The target is an HTH hxlR-type domain-containing protein from the Bacteroidota/Chlorobiota group.

Target sequence: MKKKVFIDQKPLHCPSQLRAIHDTMDILSGKWKITIIGCLSFGDKRFMDLMREVKGIGSKMLSKELHELEINGLISRTVQPTKPVTVEYALTAYGKTLRPILWEMADWGQHHRVKVKATFNGEVDNG

Starting antibody Fv, with each chain numbered sequentially: VH: QVQLQQSGPRLVRPSQTLSLTCAISGDSSSSSSDYWSWIRQSPSRGLEWLGRTRLRRSGRNYYAVSVKSRITVNPDTSRNQFTLQLNSVTPEDTALYYCARLAFIDGGLIVFDYWGQGTLVTVSS VL: QSALTQPASVSGSPGQSITISCTGTSSGDVSGFIASWYQQHPDKAPKVLLYDNNERPSGVSSRFSGSKSGNTASLTISGLQAEDQADYHCSSVTSNRLHVFGGGTKLTVL

Structure prediction before any mutation:
């Protein structure tokens, strides 16, 4: 018998929860999207800034990933009056709602790294 | 509207433990994604974040490097409050202590958006 | 020693604009340096003034604006008023997601 988990005092069941997680992963899956969103969480970036900060990405792939994020309404693109003309990317208000999710992923990942290191070396988790 | 009410002794002797409590009221205090922090203020060091905890979900506590060997922040979900314990205090721990909520605002980065009234704690013989 | 450096004091006359700087050190372990700003009147707790470098919470006057260039965030107060006399603190997070504050800036309105 599956144990029901409550959200806001209503039962949650497994198929609904999994579909919601998959909806998130449909947007965030892939090698680059999470890293690009993470970089933009720290401020607006120009294309060449993202090329430097997202290690290993090529320019065609970065352009493709930025286009997909824009179509999903997660980033905005602004043409800047520079010489030569440059494009600046930013998280939209909607895109910024992913920051708490990325924060939780980073928190878990740091804990996991400490746990793996402590297990391998016999070290105590310092919290 | 979130409100934080602090309580605890204002005078602590050197080498003892400083203990403060922060009681939370208001509708948004039930959010599981929020952190609850202690911050202190002194003329020589200004504002100094000390540590944070979760209240309504399990999670790792984080502490400032300067105090991490002496500090514990304890959630008490049943009373909707959290505590600060700072062991082995010295006069350098004399400060105005605040509790605060650490939350994401409108999808922005984490900020301290609600603060307690402050408790001046003196560490002296 | 603070990862974030602010001037100790600034002053201005009513109606003028003033700017308070907040500079991250390269050794300060600040994670990409995104600033929040807090206003603190005497005997009061700090209040959020700006977050995300330049975003205002509801209820904060548009006279307060923020910017960031390189490793320096700036708070600008335009149309300075007497009630703006307060301490101003910048804050950010380190790469280990710990919080840091600048030393604070006392604003005097002349």
């Amino acid at each position: 018998m599956k144990k029901k988990v409550f959200i806001d005092q209503k039962p949650l069941h497994c198929p609904s929860q999994l579909r919601a997680i998959h909806d998130t992963m449909d947007i965030l899956s892939g090698k680059w999207k999470i890293t690009i969103i993470g970089c933009l969480s720290f401020g607006d970036k120009r294309f060449m800034d993202l090329m430097r900060e997202v290690k290993g990405i090529g320019s065609k792939m970065l352009s493709k990933e930025l286009h997909e994020l824009e179509i999903n309404g997660l980033i905005s693109r602004t043409v800047q009056p520079t010489k030569p003309v440059t494009v600046e990317y930013a998280l939209t208000a909607y895109g910024k709602t992913l920051r708490p999710i990325l924060w939780e992923m980073a928190d878990w990942g740091q804990h996991h790294r400490v746990k793996v290191k402590a297990t391998f070396n016999g070290e105590v988790d310092n919290g | 509207q979130v409100q934080l009410q602090q309580s605890g002794p204002r005078l602590v002797r050197p080498s003892q433990t400083l203990s403060l409590t922060c009681a939370i009221s208001g509708d948004s205090s039930s959010s599981s994604s929020d952190y609850w922090s202690w911050i202190r203020q002194s003329p020589s060091r200004g504002l100094e974040w000390l540590g944070r905890t979760r209240l309504r979900r399990s999670g790792r506590n984080y502490y400032a490097v300067s105090v991490k060997s002496r500090i514990t922040v304890n959630p008490d979900t049943s009373r909707n409050q959290f505590t600060l314990q700072l062991n082995s205090v010295t006069p350098e721990d004399t400060a105005l202590y605040y509790c605060a909520r650490l939350a994401f605002i409108d999808g922005g980065l984490i900020v301290f958006d609600y603060w307690g009234q402050g408790t001046l704690v003196t560490v002296s013989s | 020693q603070s990862a974030l450096t602010q001037p100790a004091s600034v002053s201005g006359s009513p109606g003028q604009s003033i700017t308070i700087s907040c500079t991250g050190t390269s050794s300060g372990d600040v994670s990409g340096f995104i600033a929040s700003w807090y206003q603190q009147h005497p005997d009061k707790a700090p209040k959020v003034l700006l977050y995300d470098n330049n975003e205002r919470p509801s209820g904060v006057s548009s006279r307060f604006s923020g910017s960031k260039s390189g490793n320096t965030a700036s708070l600008t107060i335009s149309g300075l008023q007497a009630e703006d006399q307060a301490d101003y603190h910048c804050s950010s997070v380190t790469s280990n997601r710990l919080h840091v504050f600048g030393g604070g800036t006392k604003l005097t309105v002349l």

All structures and binding effects described here are computed predictions rather than measurements.

## Design 1: Two heavy loops

Problem: What does heavy Arg52Phe/Phe104Leu do to the starting antibody, our first baseline?

Solution: Computed binding goes down sharply. Heavy Phe104 originally lies against target Arg99, Pro100 and Trp103, while heavy Arg52 only grazes that tryptophan. Leucine may cover this patch less well than a ring, but the variant cannot be placed reliably, and either change could be responsible.

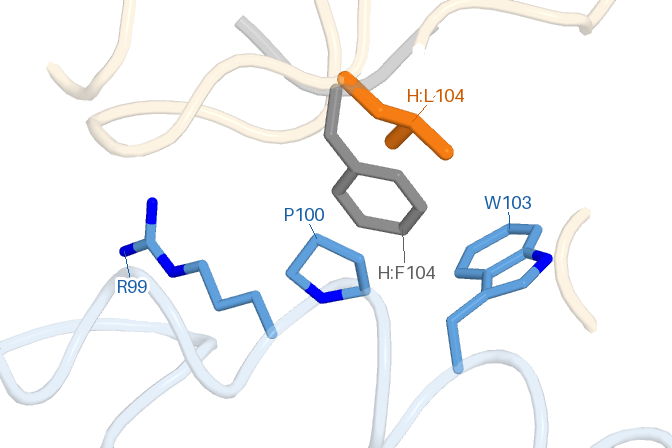
Heavy Phe104Leu, old side chain gray and new orange, with target Arg99, Pro100 and Trp103 in blue. In every panel, a dashed line is a polar contact in that particular model; the text goes by what most predictions agree on, which may be fewer bonds.

## Design 2: A glycine in CDR-H2

Problem: How does adding a side chain through heavy Gly59Ile play out?

Solution: It is predicted to strengthen binding greatly and becomes the baseline. Glycine has no stable partner, whereas isoleucine rests on target Trp108 and His111, and its backbone hydrogen-bonds to the latter.

The antibody also shifts. Heavy Tyr35 moves its hydrogen bond from target Trp103 to Asp107, heavy Arg54 gains a salt bridge to that aspartate, and heavy Arg52 settles against target Trp103. The benefit may come partly from this wider rearrangement.

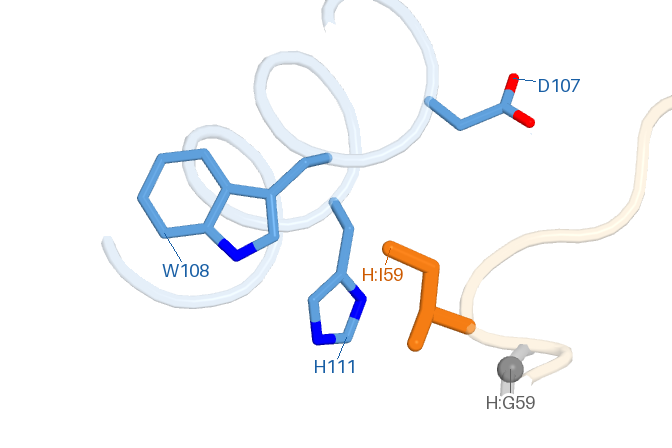
Heavy Gly59Ile beside target Asp107, Trp108 and His111.

## Design 3: An added hydroxyl

Problem: Heavy Phe104Tyr adds a hydroxyl to a CDR-H3 ring. What follows?

Solution: The design scores far below the baseline, with no dependable model of the complex. Phenylalanine's site against target Arg99, Pro100 and Trp103 may lack room or a partner for the polar group. Being aromatic is apparently not enough.

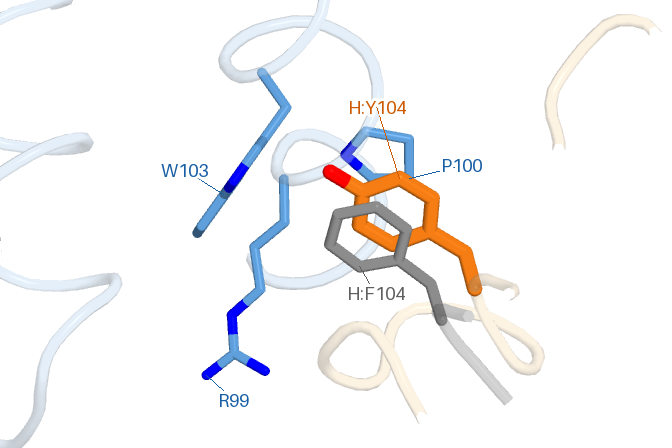
Heavy Phe104Tyr with target Arg99, Pro100 and Trp103.

## Design 4: Acid to amide

Problem: What is the effect of light Asp52Gln in CDR-L2?

Solution: It is predicted to be very harmful. The aspartate forms salt bridges with target Lys96 and Arg99, which neutral glutamine cannot reproduce. Lost charge pairing is the likely cause, although the new arrangement is uncertain.

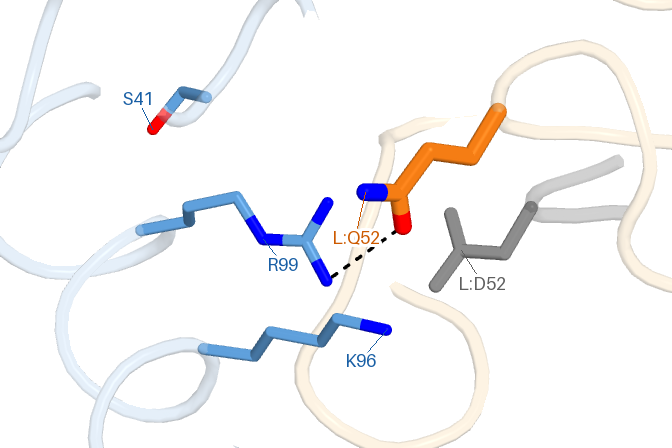
Light Asp52Gln with target Ser41, Lys96 and Arg99.

## Design 5: An acid in CDR-H3

Problem: Which way does heavy Gly108Glu move the prediction?

Solution: Computed binding goes down. Glycine brushes target Arg99, while glutamate leans on target Lys96 without forming a salt bridge. The contacts do not explain the loss, though the loop may need glycine's flexibility.

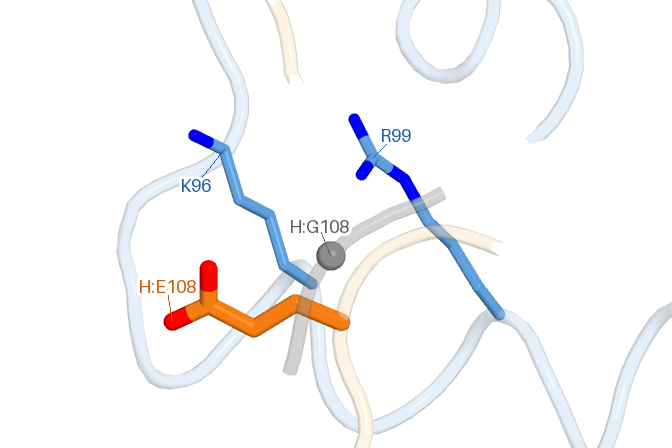
Heavy Gly108Glu near target Lys96 and Arg99.

## Design 6: Charges on both chains

Problem: How does heavy Tyr35Arg fare together with light Ser31Arg/Gly32Glu/Arg97Lys?

Solution: The combination is predicted to weaken binding greatly. Heavy Arg35 forms salt bridges with target Glu104 and Asp107, replacing tyrosine's hydrogen bond to the latter. Light Glu32 pairs with target Lys45 but sits near the like charge of target Glu53, and light Arg31 finds no lasting partner.

Light Lys97 holds target Trp103 and Asp107 but gives up Phe42, Ala106 and Gln110. Heavy Ile59 and Arg60 also lose contacts. The new salt bridges seem unable to offset a poorer fit, though no single change can be blamed.

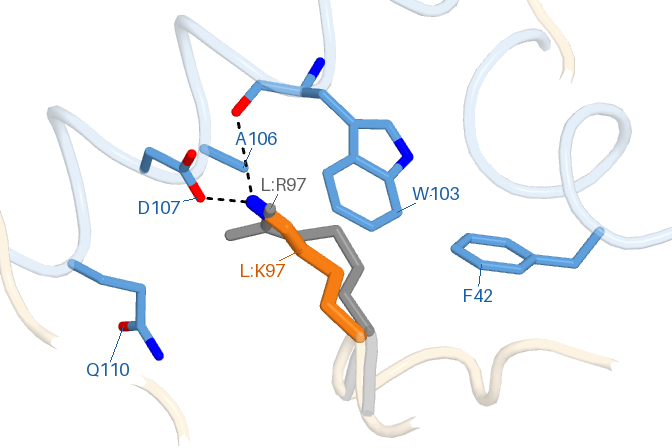
Light Arg97Lys among target Phe42, Trp103, Ala106, Asp107 and Gln110.

## Design 7: Threonine in CDR-L3

Problem: What happens with light Arg97Thr alone?

Solution: Computed binding falls steeply. Arginine lies along target Phe42, Trp103 and Ala106, forms a salt bridge with Asp107 and hydrogen-bonds to Gln110. Threonine keeps only the tryptophan contact, suggesting that reach and positive charge both matter here.

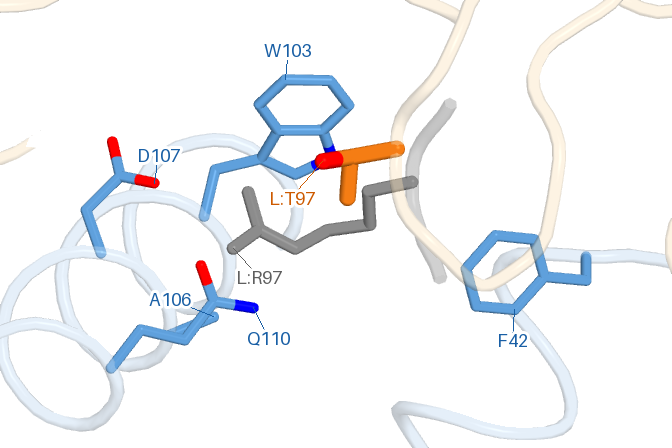
Light Arg97Thr among target Phe42, Trp103, Ala106, Asp107 and Gln110.

## Design 8: Glycines in and out

Problem: Where does heavy Ile59Gly/Phe104Gly/Leu109Pro with light Gly32Leu land?

Solution: It scores far below the baseline, and its placement is unresolved. Heavy Leu109 and light Gly32 only skim the target beforehand. Undoing the helpful heavy Ile59 and removing the heavy Phe104 ring are therefore plausible causes, but neither is isolated here.

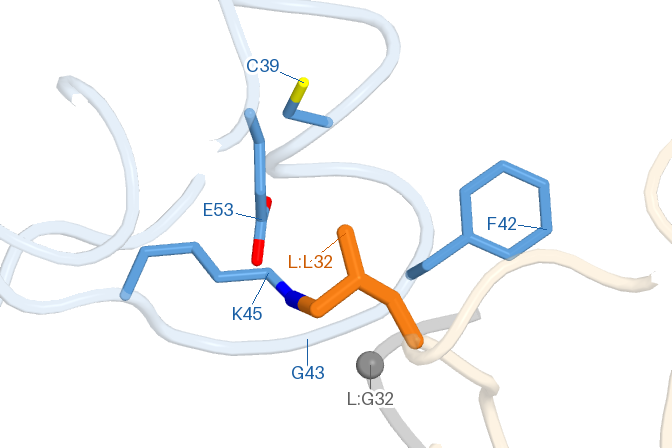
Light Gly32Leu with target Cys39, Phe42, Gly43, Lys45 and Glu53.

## Design 9: One carbon fewer

Problem: What should we expect from heavy Ile59Val?

Solution: It is predicted to be harmless but no better, so isoleucine stays. Valine only grazes target Asp107 and His111, losing isoleucine's packing and backbone hydrogen bond, and heavy Tyr62 loses its hydrogen bond to target Asp107. Those contacts thus appear dispensable. Perhaps either branched residue shapes the loop in a way glycine does not.

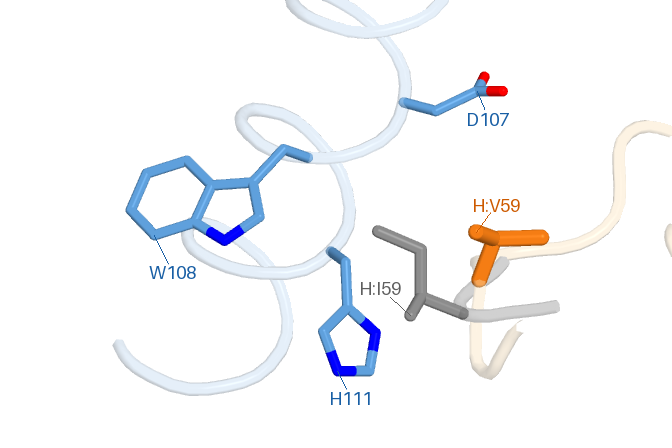
Heavy Ile59Val beside target Asp107, Trp108 and His111.

## Design 10: Nonpolar replacements

Problem: How does heavy Arg60Ile/Phe104Gly/Leu109Pro with light Arg97Leu compare with the baseline?

Solution: This set is predicted to be harmful. Heavy Gly104 loses the ring's contacts, and light Leu97 retains target Phe42 and Trp103 without arginine's polar bonds. Heavy Ile60 keeps target His111 but trades Gln110 for Asp107.

Meanwhile, heavy Pro109 meets target Trp103 as heavy Ile110 leaves it, and the heavy Gly107 backbone hydrogen-bonds to target Arg99. This repacking may cushion the losses.

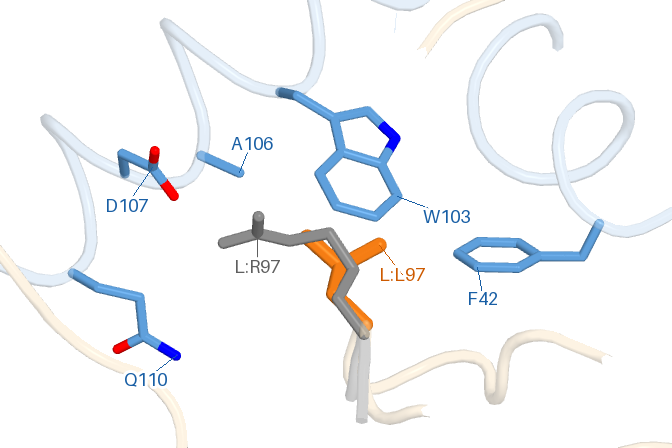
Light Arg97Leu among target Phe42, Trp103, Ala106, Asp107 and Gln110.

## Design 11: Both CDR3 loops

Problem: What comes of pairing heavy Phe104Val with light His99Ser?

Solution: Predicted binding weakens greatly, and no trustworthy complex emerges. Light His99 has only a glancing contact with target Trp103, so suspicion falls on replacing the broad heavy Phe104 ring with a short branch. That fits the other changes at this position, without clearing the serine.

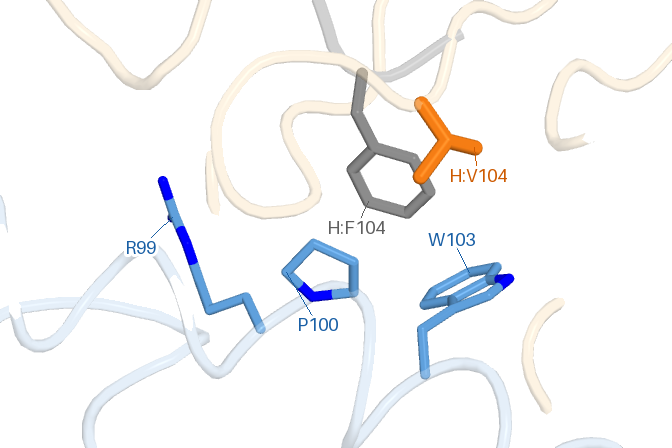
Heavy Phe104Val with target Arg99, Pro100 and Trp103.

## Design 12: Two serines

Problem: What do heavy Ser58Phe and light Ser95Pro do together?

Solution: They are predicted to be helpful, and both join the baseline. Neither serine engages the target consistently. Heavy Phe58 now rests on target His111, while heavy Ile59 loses its contacts and heavy Arg56 gains a salt bridge to target Glu104. Light Pro95 just brushes target Phe42 and may stiffen its loop. Either change could supply the gain.

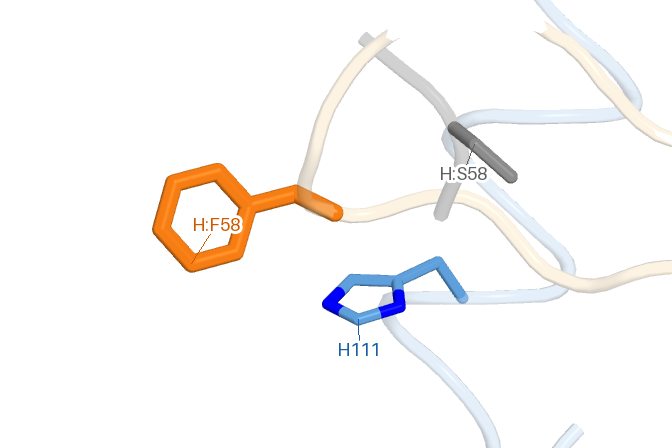
Heavy Ser58Phe at target His111, with the old binder overlaid on the new pose.

## Design 13: A glycine in CDR-L1

Problem: How does the prediction respond to light Gly32Ser?

Solution: Computed binding is essentially unchanged, and glycine stays. Serine exchanges a faint contact with target Phe42 for a hydrogen bond to the target Asp44 backbone. That bond may merely repay the cost of displacing water.

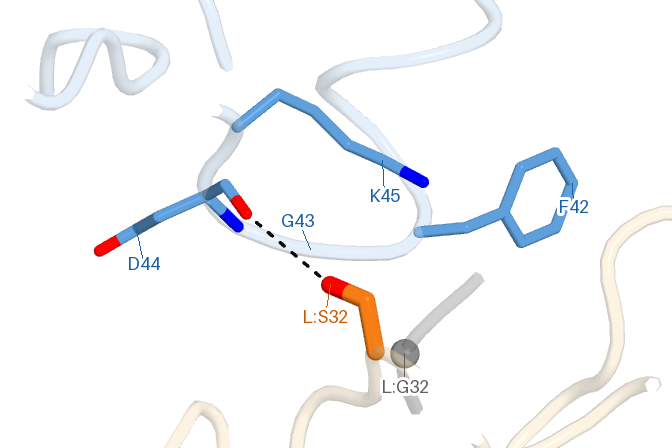
Light Gly32Ser with target Phe42, Gly43, Asp44 and Lys45.

## Design 14: Rings on both chains

Problem: What results from heavy Gly107Phe/Ile110Pro with light Val30Tyr/Asn96Ser?

Solution: Computed binding goes up, and all four changes are kept. Where glycine hardly reaches the target, heavy Phe107 covers target Lys96, Thr97 and Pro100 and makes a backbone hydrogen bond to Arg99. Heavy Pro110 preserves the contact with target Trp103, and heavy Leu109 now presses against target Phe42 and Arg99.

Light Tyr30 loses valine's contact with target Glu53, and light position 96 remains unengaged. Fuller CDR-H3 packing is thus a plausible explanation, though no change is tested alone.

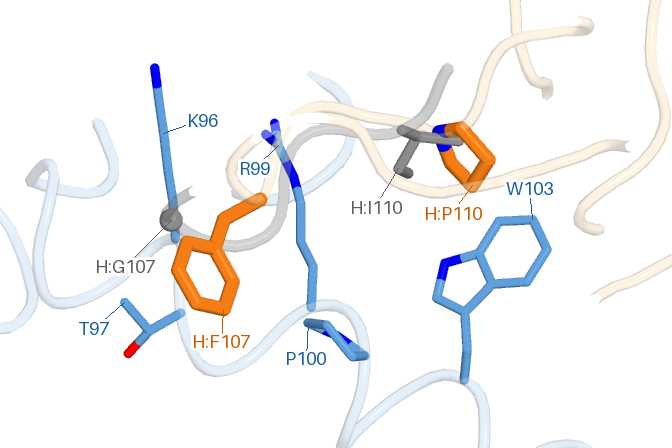
Heavy Gly107Phe/Ile110Pro with target Lys96, Thr97, Arg99, Pro100 and Trp103.

## What the target wants

Design 14 is the best overall and scores far above the start. It carries heavy Ser58Phe/Gly59Ile/Gly107Phe/Ile110Pro and light Val30Tyr/Ser95Pro/Asn96Ser, and its complex is modelled with confidence.

Final sequence: VH: QVQLQQSGPRLVRPSQTLSLTCAISGDSSSSSSDYWSWIRQSPSRGLEWLGRTRLRRFIRNYYAVSVKSRITVNPDTSRNQFTLQLNSVTPEDTALYYCARLAFIDFGLPVFDYWGQGTLVTVSS VL: QSALTQPASVSGSPGQSITISCTGTSSGDYSGFIASWYQQHPDKAPKVLLYDNNERPSGVSSRFSGSKSGNTASLTISGLQAEDQADYHCSSVTPSRLHVFGGGTKLTVL

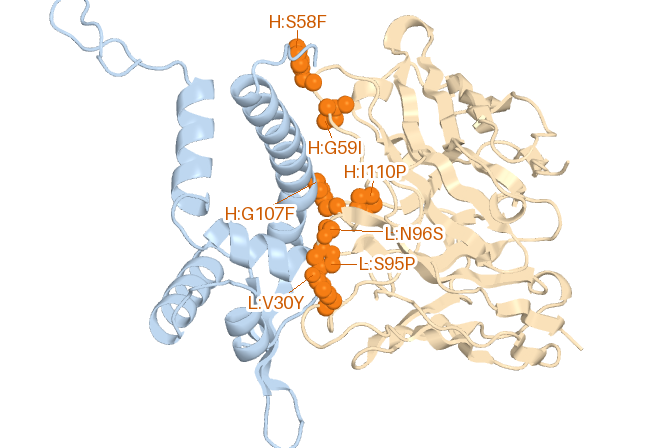
The whole final complex, target pale blue and binder pale orange, with side chains that differ from the start as orange spheres.

The predictions favor close nonpolar packing around target Pro100 and Trp103, with phenylalanine at heavy 104, supported by heavy Tyr35 and light Val93. They also favor matched charges: aspartate at light 52 for target Lys96 and Arg99, and a long arginine at light 97 for target Asp107. Heavy Arg54 and Arg56 pair with target Glu104, though neither is tested.

At heavy 59, branched isoleucine or valine is preferred to glycine. Phenylalanines at heavy 58 and 107 extend the packing, but their support comes only from combined changes.

The predictions argue against replacing heavy Phe104 even with tyrosine, neutralizing light Asp52, shortening light Arg97, putting glutamate at heavy 108, or adding salt bridges at the expense of existing packing.